An arginine on a loop, among helices bearing acidic and hydrophobic side chains, marked the site on the target, a tetratricopeptide repeat protein from Vibrio parahaemolyticus. All structures and binding outcomes here were computed, and none was measured in an assay.

Target sequence: RSSDLVLPTIALFINGQAVDGLGGPQPIDAIATMLQKHLPSPDEQLLKQVSELLQQGEHAQALSIIHTLPPELQERGDVKLAMADCLLETKQFDIAQELLNAIPLEYQDNYYKSLIAKLELHL

Starting nanobody: QVQLAESGGGLVQPGGSLRLSCSASGGSFSLNIMGWYRQAPGKQRELVASINSFPRERTNYADSVKGRFTISRDNVEKRVYLEMNNLKPEDTAVYYCNALDGDTRYWGQGTQVTVSS

Modelled complex:
């Protein structure tokens, strides 16, 4: 046989482009699984909230959300930087220093350096 | 779990321009470190440019490309770009898209850039 083509019965579009699809009749859980592949995860949504709160200067609220993140995200260097930023702004300098001392080299950018400078002004 | 695909390489004359694109899927693309590395024949792979997005966008460039190359990202389309201007023969290399998700690095297959008269 030359081909056995099944056209998608359901197509998912994002910004006008077809990005996924399911051929033939499908149960609801298969459709849900396809949709979840293209949605931001709950963790990504929380990180976006932290970013917005920090832009607004709401460091106490941002810190609260950071503490709800899974432990593996709290270990990520960029999240540790954001946590240290919040801790410095809420005057928790000893904890902030501990986090900043543990920042991996690849995350020691100008943001990291500004936080180190802020900590050193307190010392 | 991050998958990366590069495009936009090619042959260009010195002084020319190219725009590399990298499509990303999986991971925390919008809030992670993305970058471009390159490897010329007989040389080690080297950083060209990187871009963080969390908590805000920050970029870093190798000295050899500062002022000529610009990295950017489109978090909606989950893409990262490298605009390469004023290209020189020493920019000839395979260019690899890279993502750091946590402490794990992911690499694309690479796209060839050749700068030759």
């Amino acid at each position: 046989r030359s081909s056995d083509l099944v056209l998608p019965t359901i197509a998912l579009f994002i910004n006008g482009q077809a990005v996924d699809g399911l051929g033939g009749p499908q149960p609801i859980d298969a459709i849900a699984t396809m949709l979840q592949k293209h949605l931001p995860s709950p963790d990504e949504q929380l990180l976006k909230q932290v970013s917005e709160l920090l832009q607004q200067g709401e460091h106490a609220q941002a810190l609260s959300i950071i503490h709800t993140l899974p432990p593996e995200l709290q270990e990520r260097g960029d999240v540790k930087l954001a946590m240290a930023d919040c801790l410095l702004e809420t005057k928790q300098f000893d904890i902030a220093q501990e986090l900043l001392n543990a920042i991996p080299l690849e995350y020691q950018d100008n943001y990291y350096k500004s936080l180190i400078a802020k900590l050193e002004l307190h010392l | 779990q991050v998958q990366l695909a590069e495009s936009g390489g090619g042959l260009v004359q010195p002084g020319g321009s190219l725009r590399l694109s990298c499509s990303a899927s999986g991971g925390s693309f919008s809030l992670n470190i993305m970058g471009w590395y390159r490897q010329a024949p007989g040389k080690q792979r080297e950083l060209v440019a990187s871009i963080n997005s969390f908590p805000r966008e920050r970029t870093n460039y190798a000295d050899s490309v500062k002022g000529r190359f610009t990295i950017s990202r489109d978090n909606v389309e989950k893409r990262v770009y490298l605009e390469m201007n004023n290209l020189k023969p020493e920019d000839t290399a395979v260019y690899y898209c890279n993502a750091l998700d946590g402490d794990t690095r992911y690499w694309g297959q690479g796209t060839q850039v050749t700068v030759s008269s």

Numbering is sequential along each chain, and all mutations were in the binder. Initially, F54 in CDR2 lay against target L47, V50, D78, V79 and A82, with binder P55 and R58 reaching target Y111. In CDR1, L31 hydrogen-bonded through backbone to the target's loop arginine, R76.

In round 1, N32S/I33L/G102S/D103R scored above the starting design and became the current lead. L33 in CDR1 kept the isoleucine's contact with target Y107 and added E106, perhaps because leucine branches farther from the backbone. Binder S32 made no lasting contact, while S102 and R103 in CDR3 only grazed the target. No single mutation could be credited.

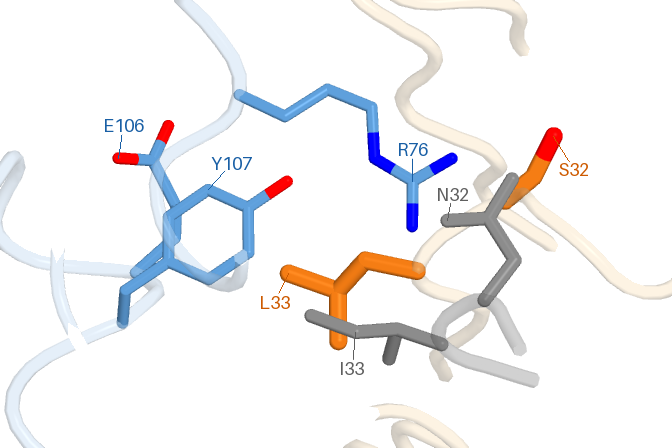
I33L and N32S near target R76, E106 and Y107, with old side chains gray, new ones orange and target residues blue. Throughout, dashed lines are the polar contacts of just the one model drawn; the discussion ignores those that don't recur across predictions.

Round 2 tested F54A/S102E/R103N/R105W, which was predicted to bind far worse than the current lead. No reliable pose emerged. Alanine removed the ring from the target's hydrophobic patch at L47, V50 and V79, and tryptophan removed the charge that binder R105 had paired with target E106. Either loss could have mattered.

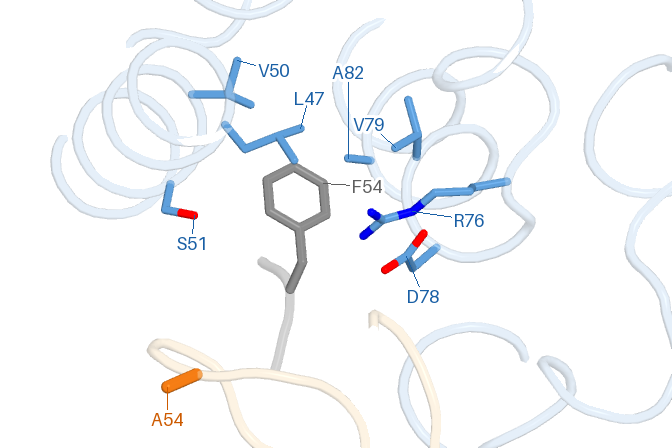
F54A laid onto the earlier pose, near target L47, V50, V79 and A82.

S28N/P55K/L100F/S102Y, in round 3, scored far below the current lead and could not be placed with confidence. Binder S28 had hydrogen-bonded to target E44, and binder L100 had rested on target Y107. P55 had fitted against target L54 and Y111, a surface that may suit a compact ring better than a flexible, charged lysine.

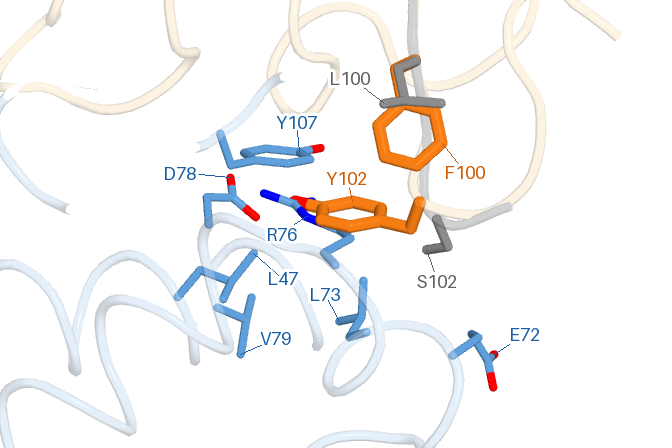
S102Y and L100F laid onto the earlier pose, near target E72, L73, R76 and Y107.

In round 4, L31M/F54V/R58K/S102Y gave a much poorer predicted binder. V54 sat by target E44 and L47, away from V50, V79 and A82, suggesting that valine was too small to hold the patch. Binder M31 lost target L47, and K58 kept the salt bridge to target D109 but lost Y111. New packing of Y102 on target E72, L73 and R76 did not compensate.

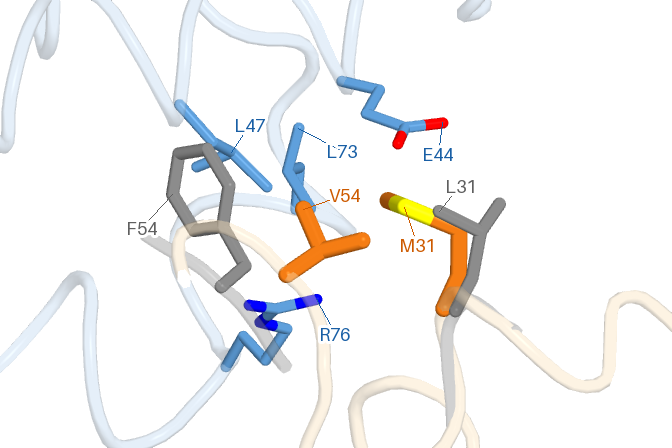
F54V and L31M near target E44, L47 and R76, with the old binder laid onto the new pose.

Round 5 introduced L31R/R103K, which scored below the current lead. R31 retained the leucine's contacts but brought a positive charge close to target R76. That repulsion may have outweighed the new salt bridge from binder K103 to target E75.

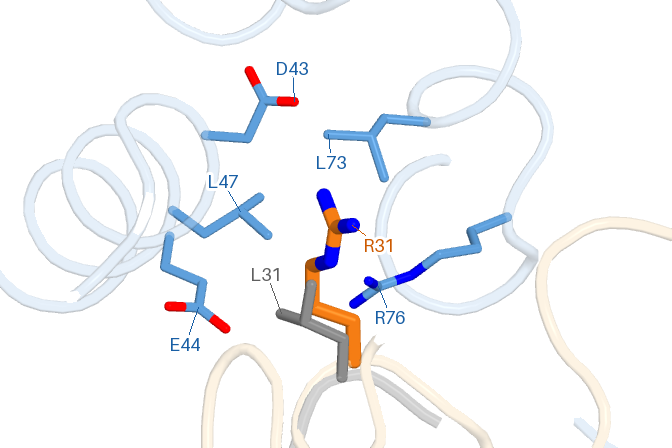
L31R beside target E44, L47 and R76.

With P55T/L100A in round 6, predicted binding was far worse, and the pose was uncertain. Both mutations trimmed nonpolar surface, which plausibly weakened the packing against target L54 and Y111 on one side and Y107 on the other.

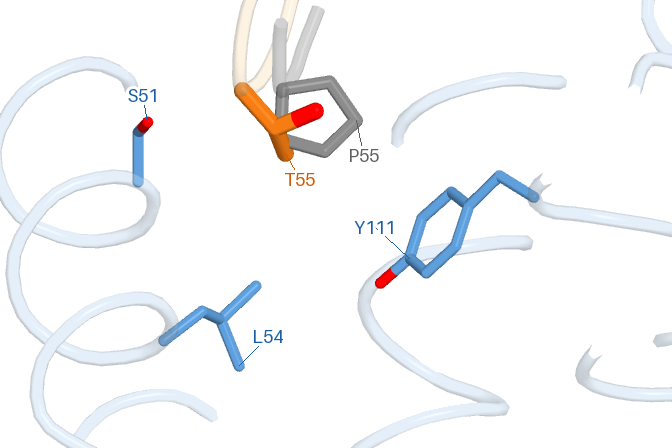
P55T with target S51, L54 and Y111.

F54Y/L100N scored far below the current lead in round 7, again without a dependable pose. Tyrosine added a hydroxyl to a ring in largely nonpolar surroundings, and asparagine put an amide where leucine had met target Y107. Burying either polar group could have been costly.

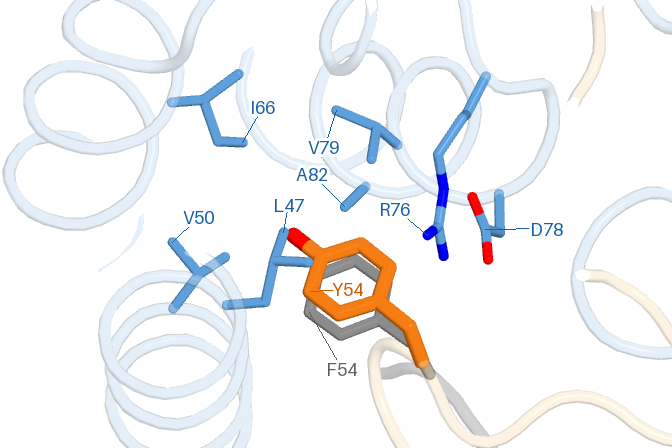
F54Y among target L47, V50, V79 and A82.

Round 8 combined L33T/N52R/F54Y/S102E and produced a far poorer predicted binder. Its contacts could not be assigned reliably. Besides repeating the tyrosine, it shortened the side chain lying on target E106 and Y107 and put a bulky arginine where binder N52 had met target D78, so the cause remained unresolved.

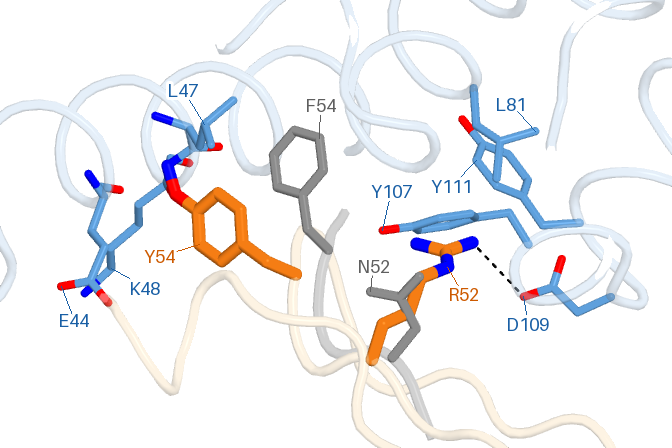
F54Y and N52R with target E44, L47, Y107 and D109.

In round 9, L33Q/R58Q was predicted to bind much worse. Q33 exchanged packing on target E106 and Y107 for a hydrogen bond to the E106 backbone. Binder Q58 lost the salt bridge to target D109 and only brushed Y111, although binder N52 gained a hydrogen bond to D109. Hydrogen bonds apparently did not replace the lost packing and charge pairing.

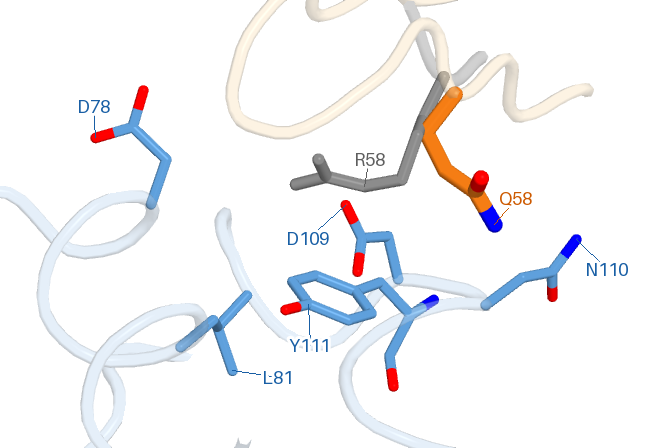
R58Q near target D109, N110 and Y111.

In round 10, S53E/T104D was predicted to bind better and was carried forward as the current lead. Neither position touched the target steadily before or after, so direct contacts did not explain the gain. Elsewhere, binder framework V76 settled against target K37 and H38, while binder E77 approached the like-charged target D20.

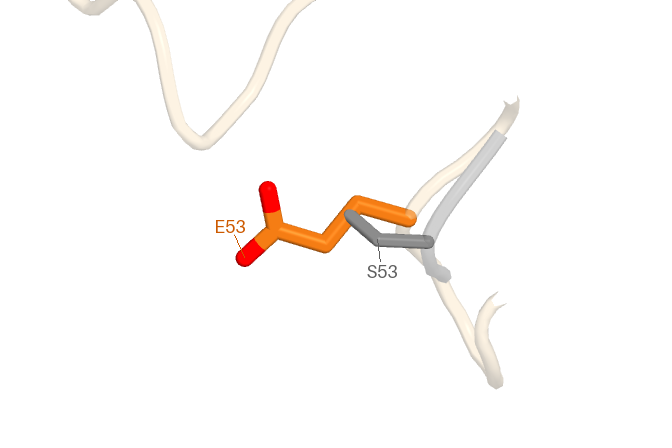
S53E, with no target residue close enough to be drawn.

Round 11 tested F54L/D101T, which scored below the new lead. The leucine still reached target V50, V79 and A82 but lost L47, consistent with a partial substitute for the ring. Binder T101 gave up the aspartate's faint contacts with target R76 and Y107, and the framework lost its packing and salt bridge with target K37.

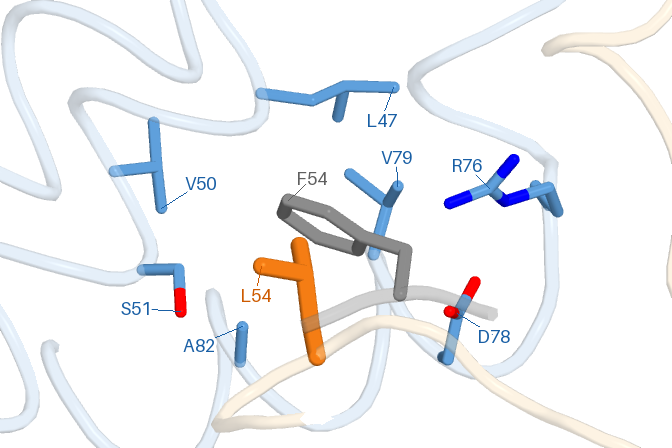
F54L among target L47, V50, D78, V79 and A82.

L31W/F54W/P55V/R58N, in round 12, was a far poorer predicted binder than the current lead. Both tryptophans and the valine preserved their predecessors' contacts, and the tryptophans added hydrogen bonds. However, binder N58 lost target Y111 and the salt bridge to D109, and the framework released target K37. These losses, or strain from the larger rings, may have been responsible.

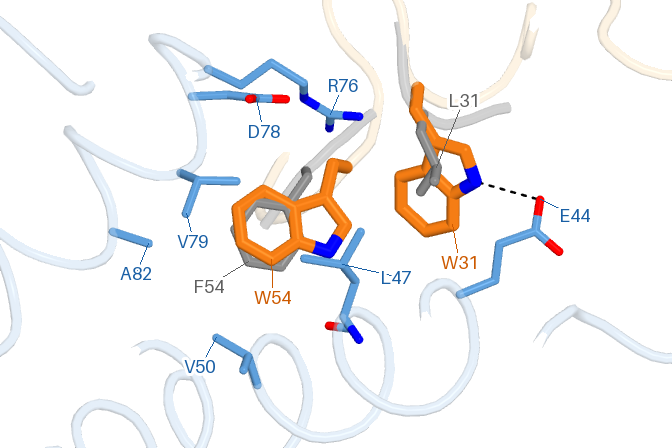
F54W and L31W with target E44, L47, V50, R76 and V79.

For round 13, N52W/P55H/D101I/S102F was predicted to bind worse. The pose shifted, with W52 lying on target D78, Y107 and D109, and H55 leaving target L54 and Y111 to sit by K48 and S51. The unchanged binder F54 lost target V50 and V79, suggesting that bulkier neighbours had partly unseated it.

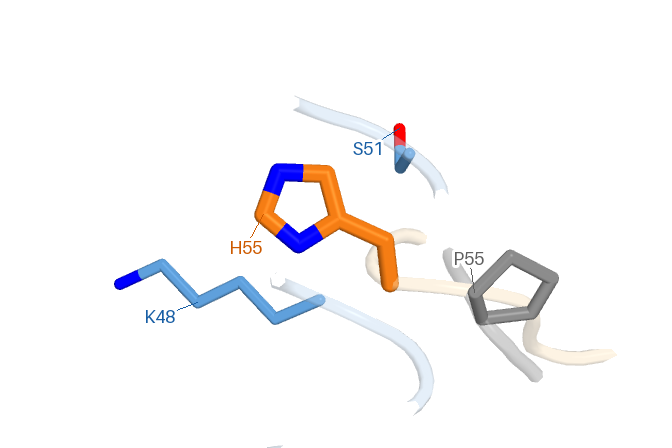
P55H near target K48 and S51, with the old binder laid onto the new pose.

Round 14 applied S30N/N52R/S102R/R103E, which scored far below the current lead. Binder R52 formed a salt bridge with target D109, but binder R58 lost its own. R102 lacked the serine's hydrogen bond to the target E72 backbone, and E103 placed a negative charge against target E75, probably an unfavorable pairing.

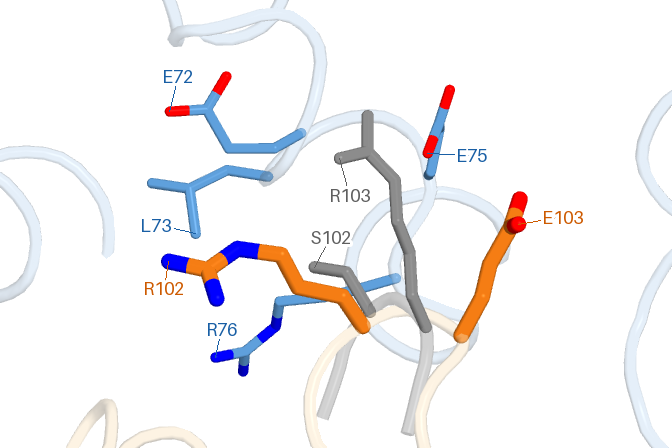
S102R and R103E beside target E72, E75 and R76.

In round 15, S30G/L33I/N52T/S102F made a much poorer predicted binder. Replacing the two serines removed hydrogen bonds to target E44 and the E72 backbone. Binder positions 33, 100 and 105 also stopped packing on target E106. New contacts from I33 and T52 to target D78 seemed insufficient to offset these losses.

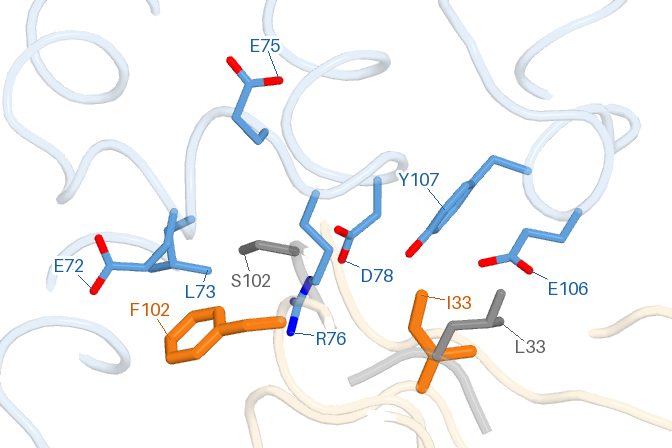
S102F and L33I with target E72, L73, D78, E106 and Y107.

S32Q/F54Y, in round 16, was predicted to bind far worse. Q32 only grazed target R76, as the serine had. Y54 moved off target V50, V79 and A82 toward E44 and K48, and binder P55 lost target L54 and Y111. The hydroxyl was the likelier cause, although the tyrosine was never tested alone.

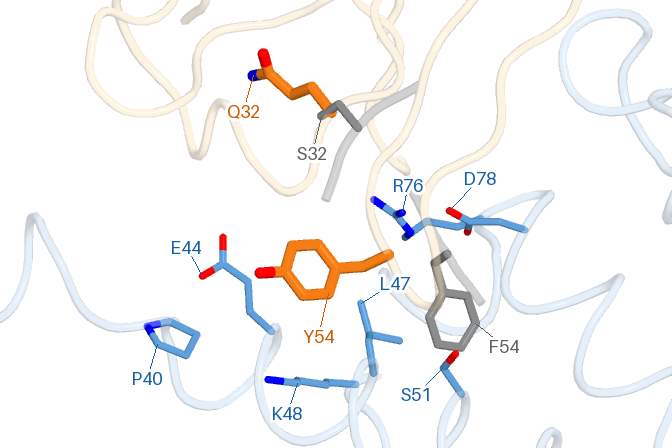
F54Y and S32Q near target E44, L47, K48 and R76.

The best design overall was the round 10 lead, carrying N32S/I33L/S53E/G102S/D103R/T104D. It was predicted to bind far better than the starting nanobody, and its interface was modelled with confidence.

Final sequence: QVQLAESGGGLVQPGGSLRLSCSASGGSFSLSLMGWYRQAPGKQRELVASINEFPRERTNYADSVKGRFTISRDNVEKRVYLEMNNLKPEDTAVYYCNALDSRDRYWGQGTQVTVSS

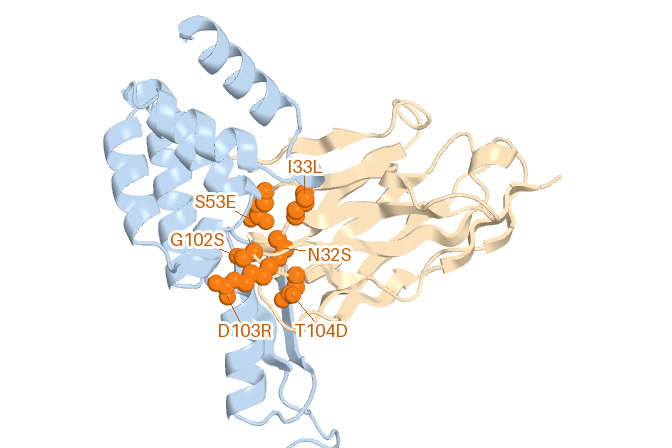
The final complex, with the target pale blue, the binder pale orange and side chains that differ from the start as orange spheres.

The predictions favored a compact hydrophobic centre in CDR2, with F54 on target L47, V50, V79 and A82, and P55 on target L54 and Y111. Around it, they favored binder R58 for target D109 and Y111, an uncharged L31 beside target R76, and binder L33, L100 and R105 around target E106. Small polar side chains, S30 and S102, supplied hydrogen bonds to target E44 and E72, while framework V76 and E77 engaged target K37.

Designs fared worse in the predictions when they made binder position 54 smaller, larger or more polar, replaced P55, removed the charge at 58, or set like charges against target R76 or E75. Because every round combined mutations, these preferences remained inferences about the individual positions.